# Nanobody variants against a DUF2513 domain-containing protein

The target is a DUF2513 domain-containing protein from Gammaproteobacteria, and the sequence shown may be a single domain of it.

Target sequence: MFSIHIEEFFLDCTKILKQLYMSFPMKSNVFVEDISGPDQADEYGLHSDRFQSCFGAMLWLEQERFIKFESTLKQEAIDQATLTSKGLKLMSSICHDQQINVLTEQIHPIIEGLKGLPNIDTLNHIMKHGTSSQLAIAMQHLIHKYSDN

The site on the target includes helical residues His5, Ile6 and Phe9, a helical surface running from Asp49 to Gln63, a loop from Asp42 to Leu46, and strand residue Thr72 with loop residues Lys74 and Gln75.

The binder is a nanobody with this starting sequence: QVQLQESGGGLVQPGSSLRLSCAASGFAFDNYDMHWVRQAPGKGPEWVSSIWVFSGSKNYATSVKGRFSISRDNPSKTLYLQMNSLRPEDSAVYYCAARLSYLYSSSGSYEKYRGQGTQVTVSS

Computed backbone of the complex, before any changes:
């Protein structure tokens, strides 16, 4: 079981990657508020921890070469972003991970043929019908699998 | 004890440059994202710039982008803000702030610190 902030990290990664998958191959802006929600400055004039952690996840995905972007728009968005070939492989490959397959068998309704579909379809199913912990586990496994390629 | 000490402020004319420094001690500087914020009289705090520990990414408010440059030196535990082409609207108390990077948080809580500030006044 992940700590809450690590669970949120993987959930944010999933949402960021999905948005860029849906726009691929077009470059697009990804706004932090569309992922982590609206935000107000704290007593220091800084974004909340939730907002900053989501923005940090965008920076992490770029550093780890799952996404690329040309710049940041303040701390509000990444600009001209798209998936790298590594990020595309993560989202578009057929899901063969045994642990993810076992996890999805616990999620109702059961989808016949899900194992023969791209990882994005598995992630969508978990987002729609599973728990946030289940989604984080799936994303952690996918990130791990594609990190060394 | 945590300390953040800003310096380098002053009274300057429009178009001038200043370099602010923030000396840090009492915490693991390398694990903290660092920020500059400013506050003019009668206004709330305004974020100016950040530098992220993991990626080294730098971000700027629209009003300062292209004129200000943030940097850090981890061995000396010092944060910098190079301010060029200063304008009267840049007049404020400038604070450095630290926030624990999410990569180093163990509990989902993020320790934050802010210094006492240094005054920058830009006037004729």
């Amino acid at each position: 079981m992940f700590s809450i902030h690590i669970e949120e990290f993987f959930l944010d990664c999933t949402k960021i990657l999905k948005q860029l998958y849906m726009s691929f191959p077009m470059k697009s802006n990804v706004f932090v508020e569309d992922i982590s929600g609206p935000d107000q400055a704290d007593e220091y004039g800084l974004h909340s921890d939730r907002f900053q952690s989501c923005f940090g996840a965008m920076l992490w995905l770029e550093q780890e070469r799952f996404i690329k972007f040309e710049s940041t728009l303040k701390q509000e968005a990444i600009d001209q972003a798209t998936l790298t070939s590594k990020g595309l492989k993560l989202m578009s490959s057929i899901c063969h991970d045994q642990q993810i397959n076992v996890l999805t068998e616990q999620i109702h309704p059961i989808i016949e043929g899900l194992k023969g579909l791209p990882n994005i379809d598995t992630l969508n199913h978990i987002m729609k019908h599973g728990t946030s912990s289940q989604l984080a586990i799936a994303m952690q496994h996918l990130i791990h699998k594609y990190s060394d390629n | 004890q945590v300390q953040l000490q800003e310096s380098g402020g002053g009274l300057v004319q429009p178009g001038s440059s200043l370099r602010l420094s923030c000396a840090a001690s009492g915490f693991a500087f390398d694990n903290y994202d660092m920020h500059w914020v400013r506050q003019a009289p009668g206004k709330g705090p305004e974020w100016v710039s950040s530098i992220w520990v993991f990626s080294g990414s730098k971000n700027y408010a629209t009003s300062v982008k292209g004129r200000f440059s943030i940097s850090r030196d981890n061995p000396s535990k010092t944060l910098y803000l190079q301010m060029n082409s200063l304008r009267p609207e840049d007049s404020a108390v400038y604070y450095c702030a630290a926030r624990l990077s999410y990569l180093y948080s163990s509990s989902g809580s993020y320790e934050k610190y802010r210094g006492q500030g240094t005054q920058v006044t830009v006037s004729s």

All structures and binding effects described here come from computation, and none has been measured. Numbering is sequential along each chain and follows no antibody scheme. Each candidate makes one substitution in the template, meaning the best binder so far, and is compared with it.

## 1. Tyr110 to Arg

In the binder's CDR3, Tyr110 lies against target Asp49 and hydrogen-bonds to target Ser53. What happens when it becomes Arg?

The candidate is predicted to bind far more weakly, and no reliable pose emerges. Although arginine could in principle pair with aspartate, the site probably depends on the tyrosine's ring and hydroxyl. The template keeps Tyr110.

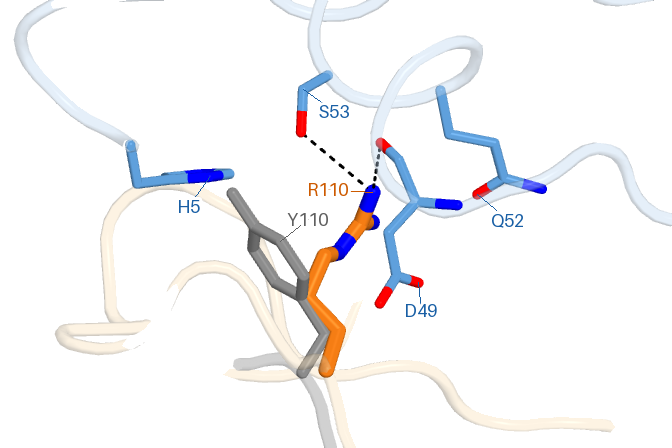
Tyr110 to Arg, with the old side chain in gray, the new one in orange, and target residues including Asp49 and Ser53 in blue. In every panel, a dashed line is a polar contact in that particular model; a bond that most other predictions lack is treated as absent in the text.

## 2. Tyr102 to Ile

Tyr102, also in CDR3, rests on target Phe9 and Gly56. How does Ile compare?

The substitution is predicted to be neutral, so the template stays. Isoleucine still meets target Phe9 and trades Gly56 for His5, suggesting that an aliphatic group can do about as much here as tyrosine.

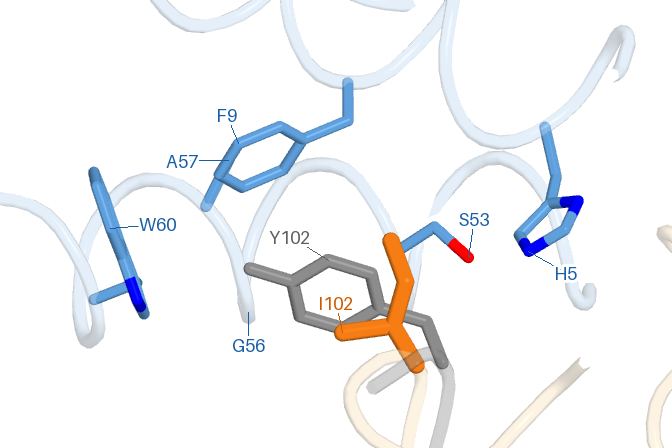
Tyr102 to Ile, near target His5, Phe9 and Gly56.

## 3. Ser105 to Asp

The backbone of CDR3 residue Ser105 hydrogen-bonds to target His5. What does a change to Asp do?

Predicted affinity is much lower, and the binder cannot be placed with confidence. Even a backbone bond depends on loop shape, which a charged side chain may disturb. Ser105 is retained.

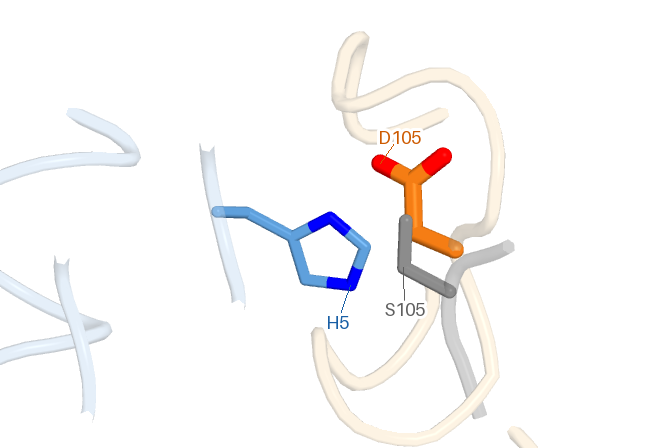
Ser105 to Asp, beside target His5.

## 4. Tyr102 to Phe

The template still has Tyr102 against target Phe9 and Gly56. What follows if Phe takes its place, removing the hydroxyl?

This candidate is predicted to bind more tightly and becomes the template. The ring keeps the same partners, while binder Asn59 gains a hydrogen bond to target Gln75. The nonpolar patch probably suits a ring with no polar group to strip of water.

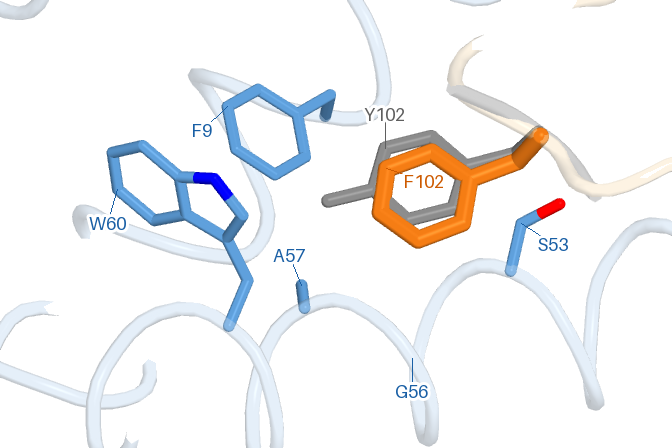
Tyr102 to Phe, with target Phe9, Gly56 and Trp60.

## 5. Ser106 to Asn

Ser106 in CDR3 only grazes target His5. How does the larger Asn fare?

Predicted affinity is about the same, and the template is unchanged. Asparagine is just as marginal a contact, which may explain the tolerance. Elsewhere, binder Val37 loses contact with target Leu46 at no evident cost.

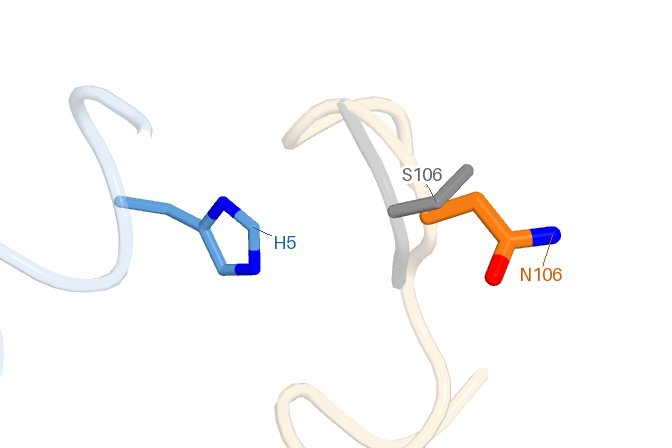
Ser106 to Asn, beside target His5.

## 6. Ser55 to Tyr

In CDR2, Ser55 sits against target Gln63. What is the effect of Tyr here?

It is computed to be unfavorable, so serine stays. Tyrosine keeps the Gln63 contact and adds a hydrogen bond to target Glu64, but binder Ser57 comes away from target Leu59. The bulky ring may shift the loop at a cost the new bond does not repay.

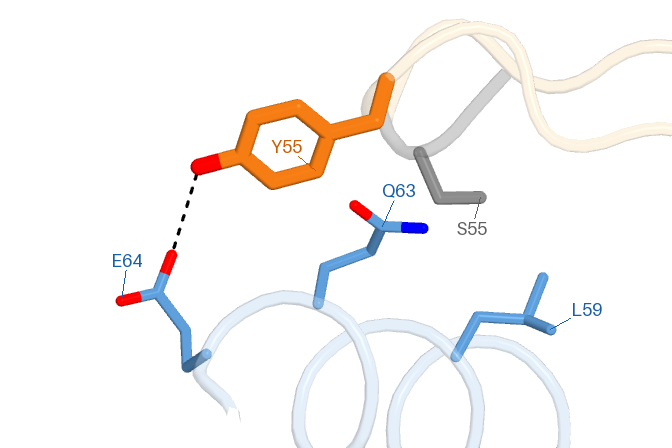
Ser55 to Tyr, with target Leu59, Gln63 and Glu64.

## 7. Trp52 to Ile

CDR2 residue Trp52 spreads across target Gln52, Phe55, Gly56 and Leu59. How does the binder respond to Ile at this position?

Predicted affinity is higher, and Ile52 joins Phe102 in the template. Isoleucine retains only the Leu59 contact, and binder Val37 loses touch with target Leu46, so the contacts do not explain the gain. One possibility is that tryptophan crowds the helix and a compact side chain lets the loop settle.

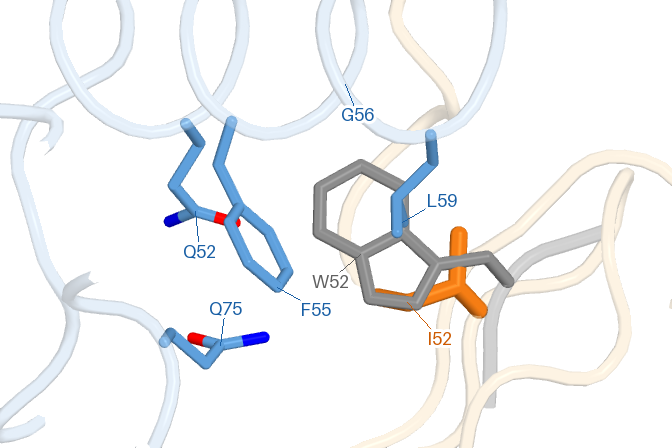
Trp52 to Ile, with target Gln52, Phe55, Gly56 and Leu59.

## 8. Ala97 to Tyr

Ala97, at the base of CDR3, scarcely reaches target Leu46. What comes of replacing it with Tyr?

The candidate is predicted to bind more weakly and is set aside. Tyrosine presses against target Tyr44 and Leu46, and binder Val37 regains Leu46, but binder Lys112 switches its salt bridge from target Asp42 to Asp49. The added bulk seems to force a rearrangement that outweighs the extra packing.

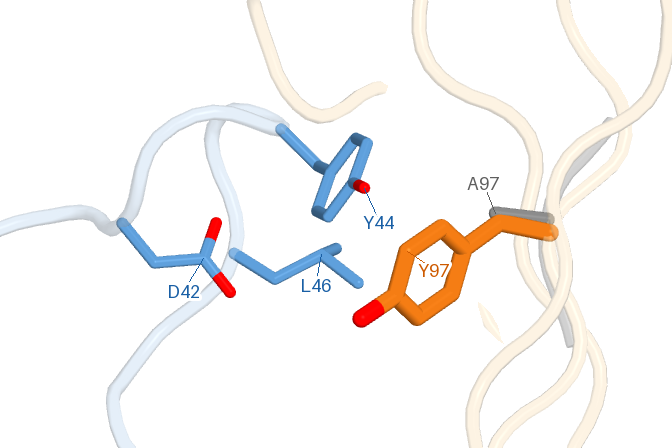
Ala97 to Tyr, with target Asp42, Tyr44 and Leu46.

## 9. Arg99 to Val

Arg99 in CDR3 forms a salt bridge with target Asp49, hydrogen-bonds to its backbone, and lies along both it and target Gln52. What does Val do in its place?

The substitution is predicted to be strongly deleterious, and Arg99 stays. Valine only brushes target Leu46 and Gln52. Binder Ile52 and Ser57 leave target Leu59, binder Phe54 shifts its packing from target Trp60 to Gln63, and binder Asn59 and Thr62 pick up target Lys74. Losing the charged anchor probably unseats the wider interface.

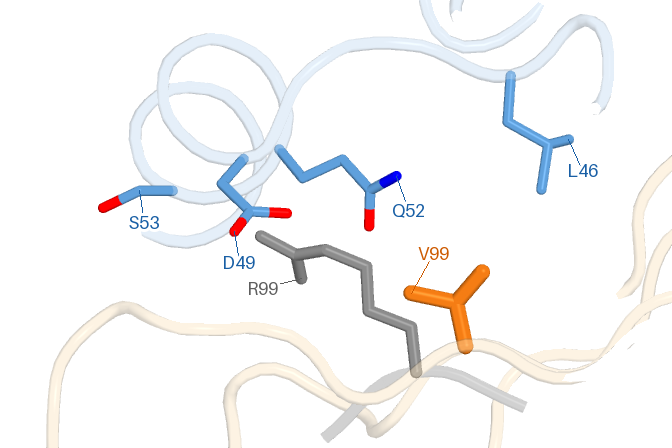
Arg99 to Val, with target Leu46, Asp49 and Gln52.

## 10. Phe102 to Tyr

With Ile52 in the template, binder Phe102 contacts target Phe9, Ser53 and Gly56. What if it returns to Tyr?

Predicted affinity falls sharply, with no dependable pose, so Phe102 remains. This agrees with the idea that the patch disfavors a hydroxyl. The loss exceeds the earlier gain, suggesting that the cost depends on the rest of the binder, here the residue at position 52.

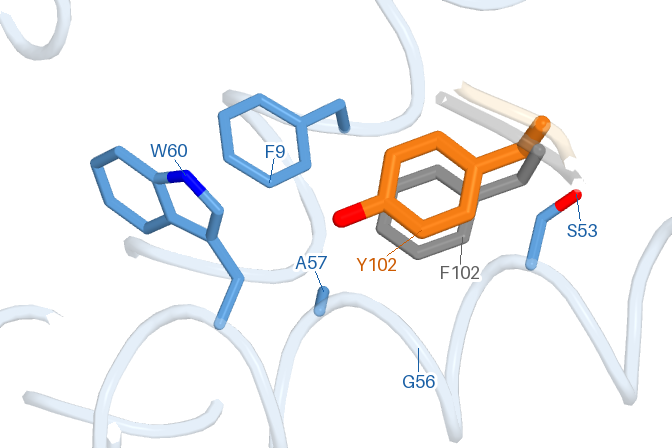
Phe102 to Tyr, with target Phe9, Ser53 and Gly56.

## 11. Ser55 to Thr

Binder Ser55 now makes only light contact with target Leu59 and Gln63. How does Thr, one methyl group larger, compare?

It is computed to be highly unfavorable and is not kept. Threonine sits more closely against both residues, so the contacts offer no clear explanation. Together with the tyrosine result, this hints that the loop needs a very small residue here and may tolerate branching near the backbone especially poorly.

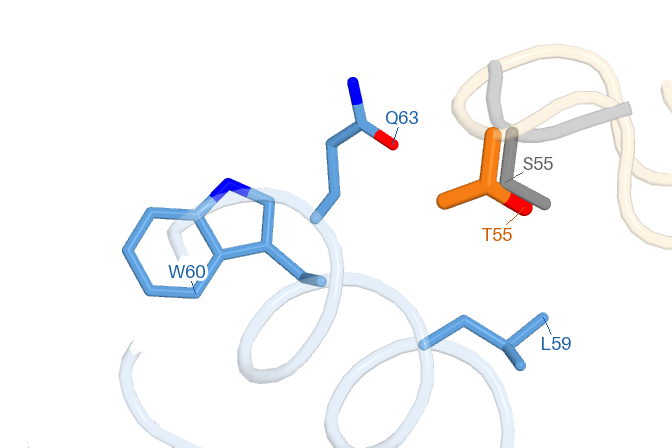
Ser55 to Thr, with target Leu59, Trp60 and Gln63.

## 12. Ile52 to Leu

Binder Ile52 leans on target Leu59. What happens with its isomer, Leu?

The candidate is predicted to bind much more weakly, leaving Ile52 in place. Leucine contacts target Phe55 instead. Binder Ser57 loses target Leu59, binder Phe102 loses target Phe9, and binder Asn59 no longer hydrogen-bonds to target Gln75. Since size is unchanged, the position of the branch probably governs how the loops seat.

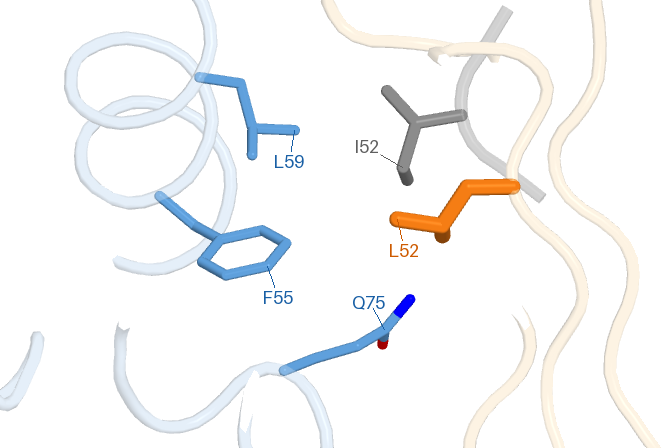
Ile52 to Leu, with target Phe55, Leu59 and Gln75.

## 13. Ser107 to Ala

CDR3 residue Ser107 is only just in contact with target His5. What is the effect of Ala?

Predicted affinity is far lower, and the template keeps serine. Alanine still skims His5, but the backbone bond from binder Ser105 to His5 disappears, as does the contact of binder Phe102 with target Ser53. The serine hydroxyl may help hold CDR3 in shape.

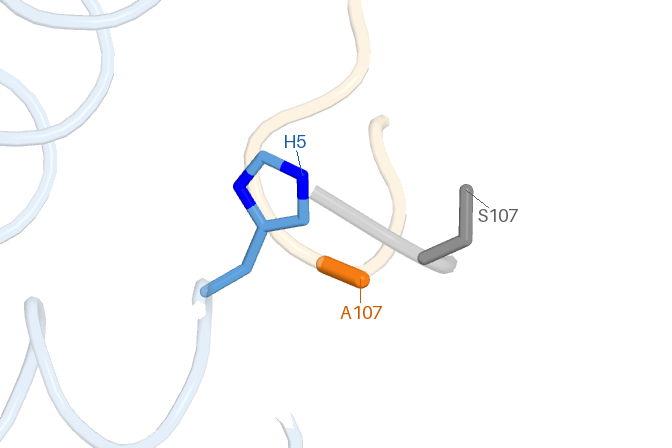
Ser107 to Ala near target His5, with the old binder laid onto the new pose.

## 14. Ser105 to His

Binder Ser105 still bonds through its backbone to target His5. How does His fare at this position?

This substitution is computed to be very unfavorable and is dropped. The new ring rests against target His5, but the backbone bond is gone. With aspartate also disfavored, a small side chain seems necessary for the loop to approach closely.

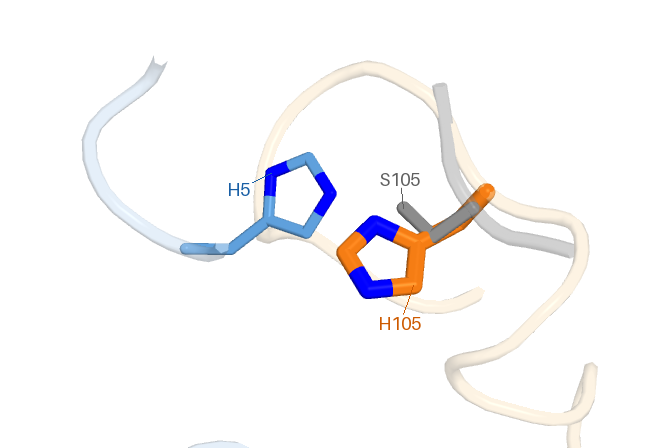
Ser105 to His, beside target His5.

## 15. Phe54 to Ile

In CDR2, Phe54 covers target Gly56, Leu59 and Trp60, and its backbone hydrogen-bonds to target Gln63. What does Ile do here?

The substitution is predicted to be beneficial, and Ile54 enters the template. It covers the same nonpolar residues without the Gln63 bond. Binder Arg99 loses its packing against target Asp49 while keeping the salt bridge, and binder Phe102 leaves target Ser53. These losses do not account for the gain, though a compact branched group may fit the helix more comfortably than a flat ring.

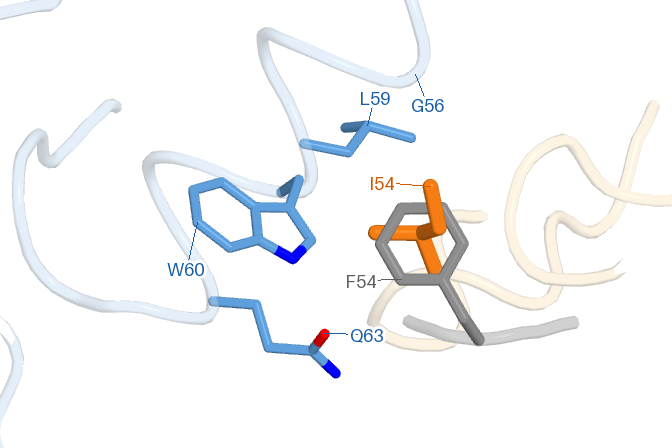
Phe54 to Ile, with target Gly56, Leu59, Trp60 and Gln63.

## 16. Asn59 to Leu

CDR2 residue Asn59 touches target Phe55 and Gln75 and hydrogen-bonds to target Thr72 and Gln75. What follows from the similarly sized but nonpolar Leu?

The change is predicted to be neutral, so Asn59 stays. Leucine makes nonpolar contact with the same partners. Elsewhere, binder Asp33 bonds to target Gln52, binder Arg99 bonds to the backbone of target His47, and binder Val37 meets target Tyr44. Binder Ser50, Ile52 and Ile54 lose their links to target Gln75, Leu59 and Gly56, respectively. Gains and losses appear to cancel.

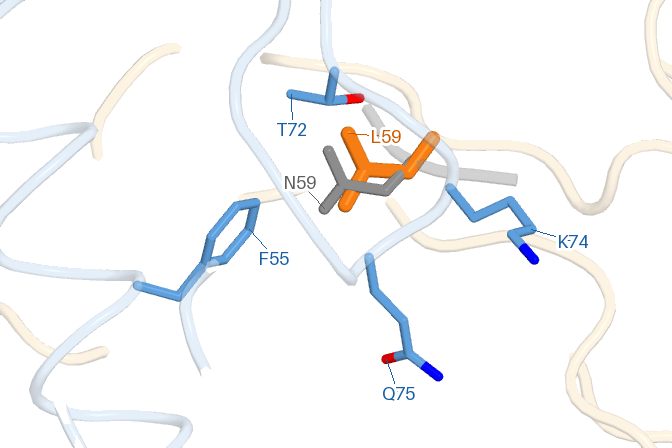
Asn59 to Leu, with target Phe55, Thr72 and Gln75.

## 17. Phe102 to His

Binder Phe102 now nestles against target His5 and Phe9. How does the ring of His compare?

The candidate is predicted to bind far more weakly, and its placement is uncertain. A polar ring probably suits this patch poorly, consistent with phenylalanine's advantage over tyrosine and the earlier tolerance of isoleucine. Phe102 is retained.

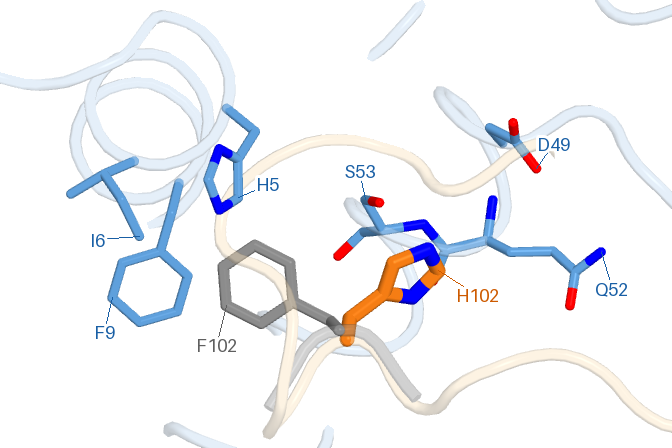
Phe102 to His near target His5, Ile6 and Phe9, with the variant laid onto the template's pose.

## 18. Gly108 to Glu

In this template, the backbone of CDR3 residue Gly108 hydrogen-bonds to target His5. What happens when it becomes Glu?

The substitution is predicted to be severely deleterious, and Gly108 stays. No trustworthy pose is available to show why. Glycine may permit a backbone turn that glutamate resists, or the site may lack room for a charged side chain.

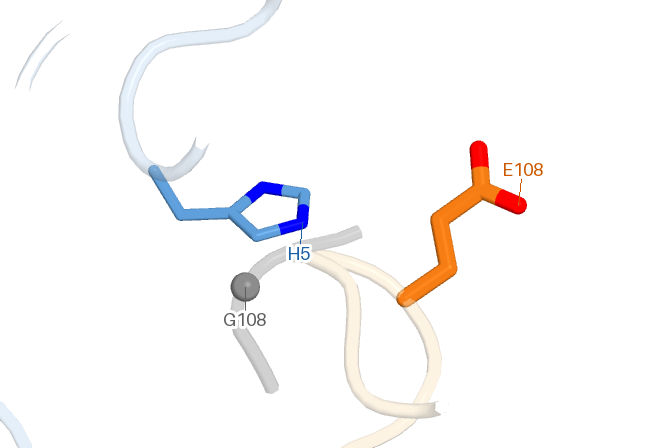
Gly108 to Glu near target His5, with the variant laid onto the template's pose.

## The best design and what the target wants

The best design combines Tyr102 to Phe, Trp52 to Ile and Phe54 to Ile. It is predicted to bind far more tightly than the start, and its interface is modelled with confidence.

Final sequence: QVQLQESGGGLVQPGSSLRLSCAASGFAFDNYDMHWVRQAPGKGPEWVSSIIVISGSKNYATSVKGRFSISRDNPSKTLYLQMNSLRPEDSAVYYCAARLSFLYSSSGSYEKYRGQGTQVTVSS

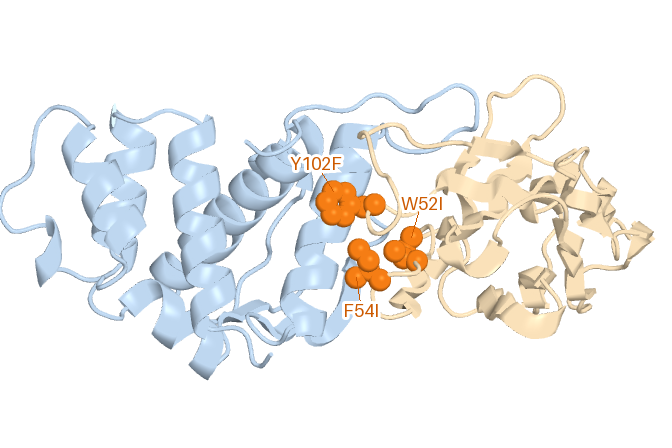
The final complex, with the target in pale blue, the binder in pale orange, and the side chains that differ from the start as orange spheres.

The predictions favor nonpolar side chains of particular shapes against the target's helices: Ile at binder position 52 on target Leu59, Ile at 54 over target Gly56, Leu59 and Trp60, and Phe at 102 against target His5 and Phe9. They also favor keeping binder Arg99 paired with target Asp49 and binder Tyr110 bonded to target Ser53. Binder position 59 accepts either Asn or Leu.

The modelled interface further relies on binder His35, Pro45, Lys112 and Arg114 along the target loop from Asp42 to Leu46, and on binder Trp47 and Ser50 around target Lys74 and Gln75, although no candidate varies these positions.

Finally, the predictions favor leaving the binder's small residues Ser55, Ala97, Ser105, Ser107 and Gly108 as they are, and avoiding polar rings at 102 and Leu at 52. On this target, added contacts alone are a poor guide to predicted affinity, and the fit of whole loops appears to matter more.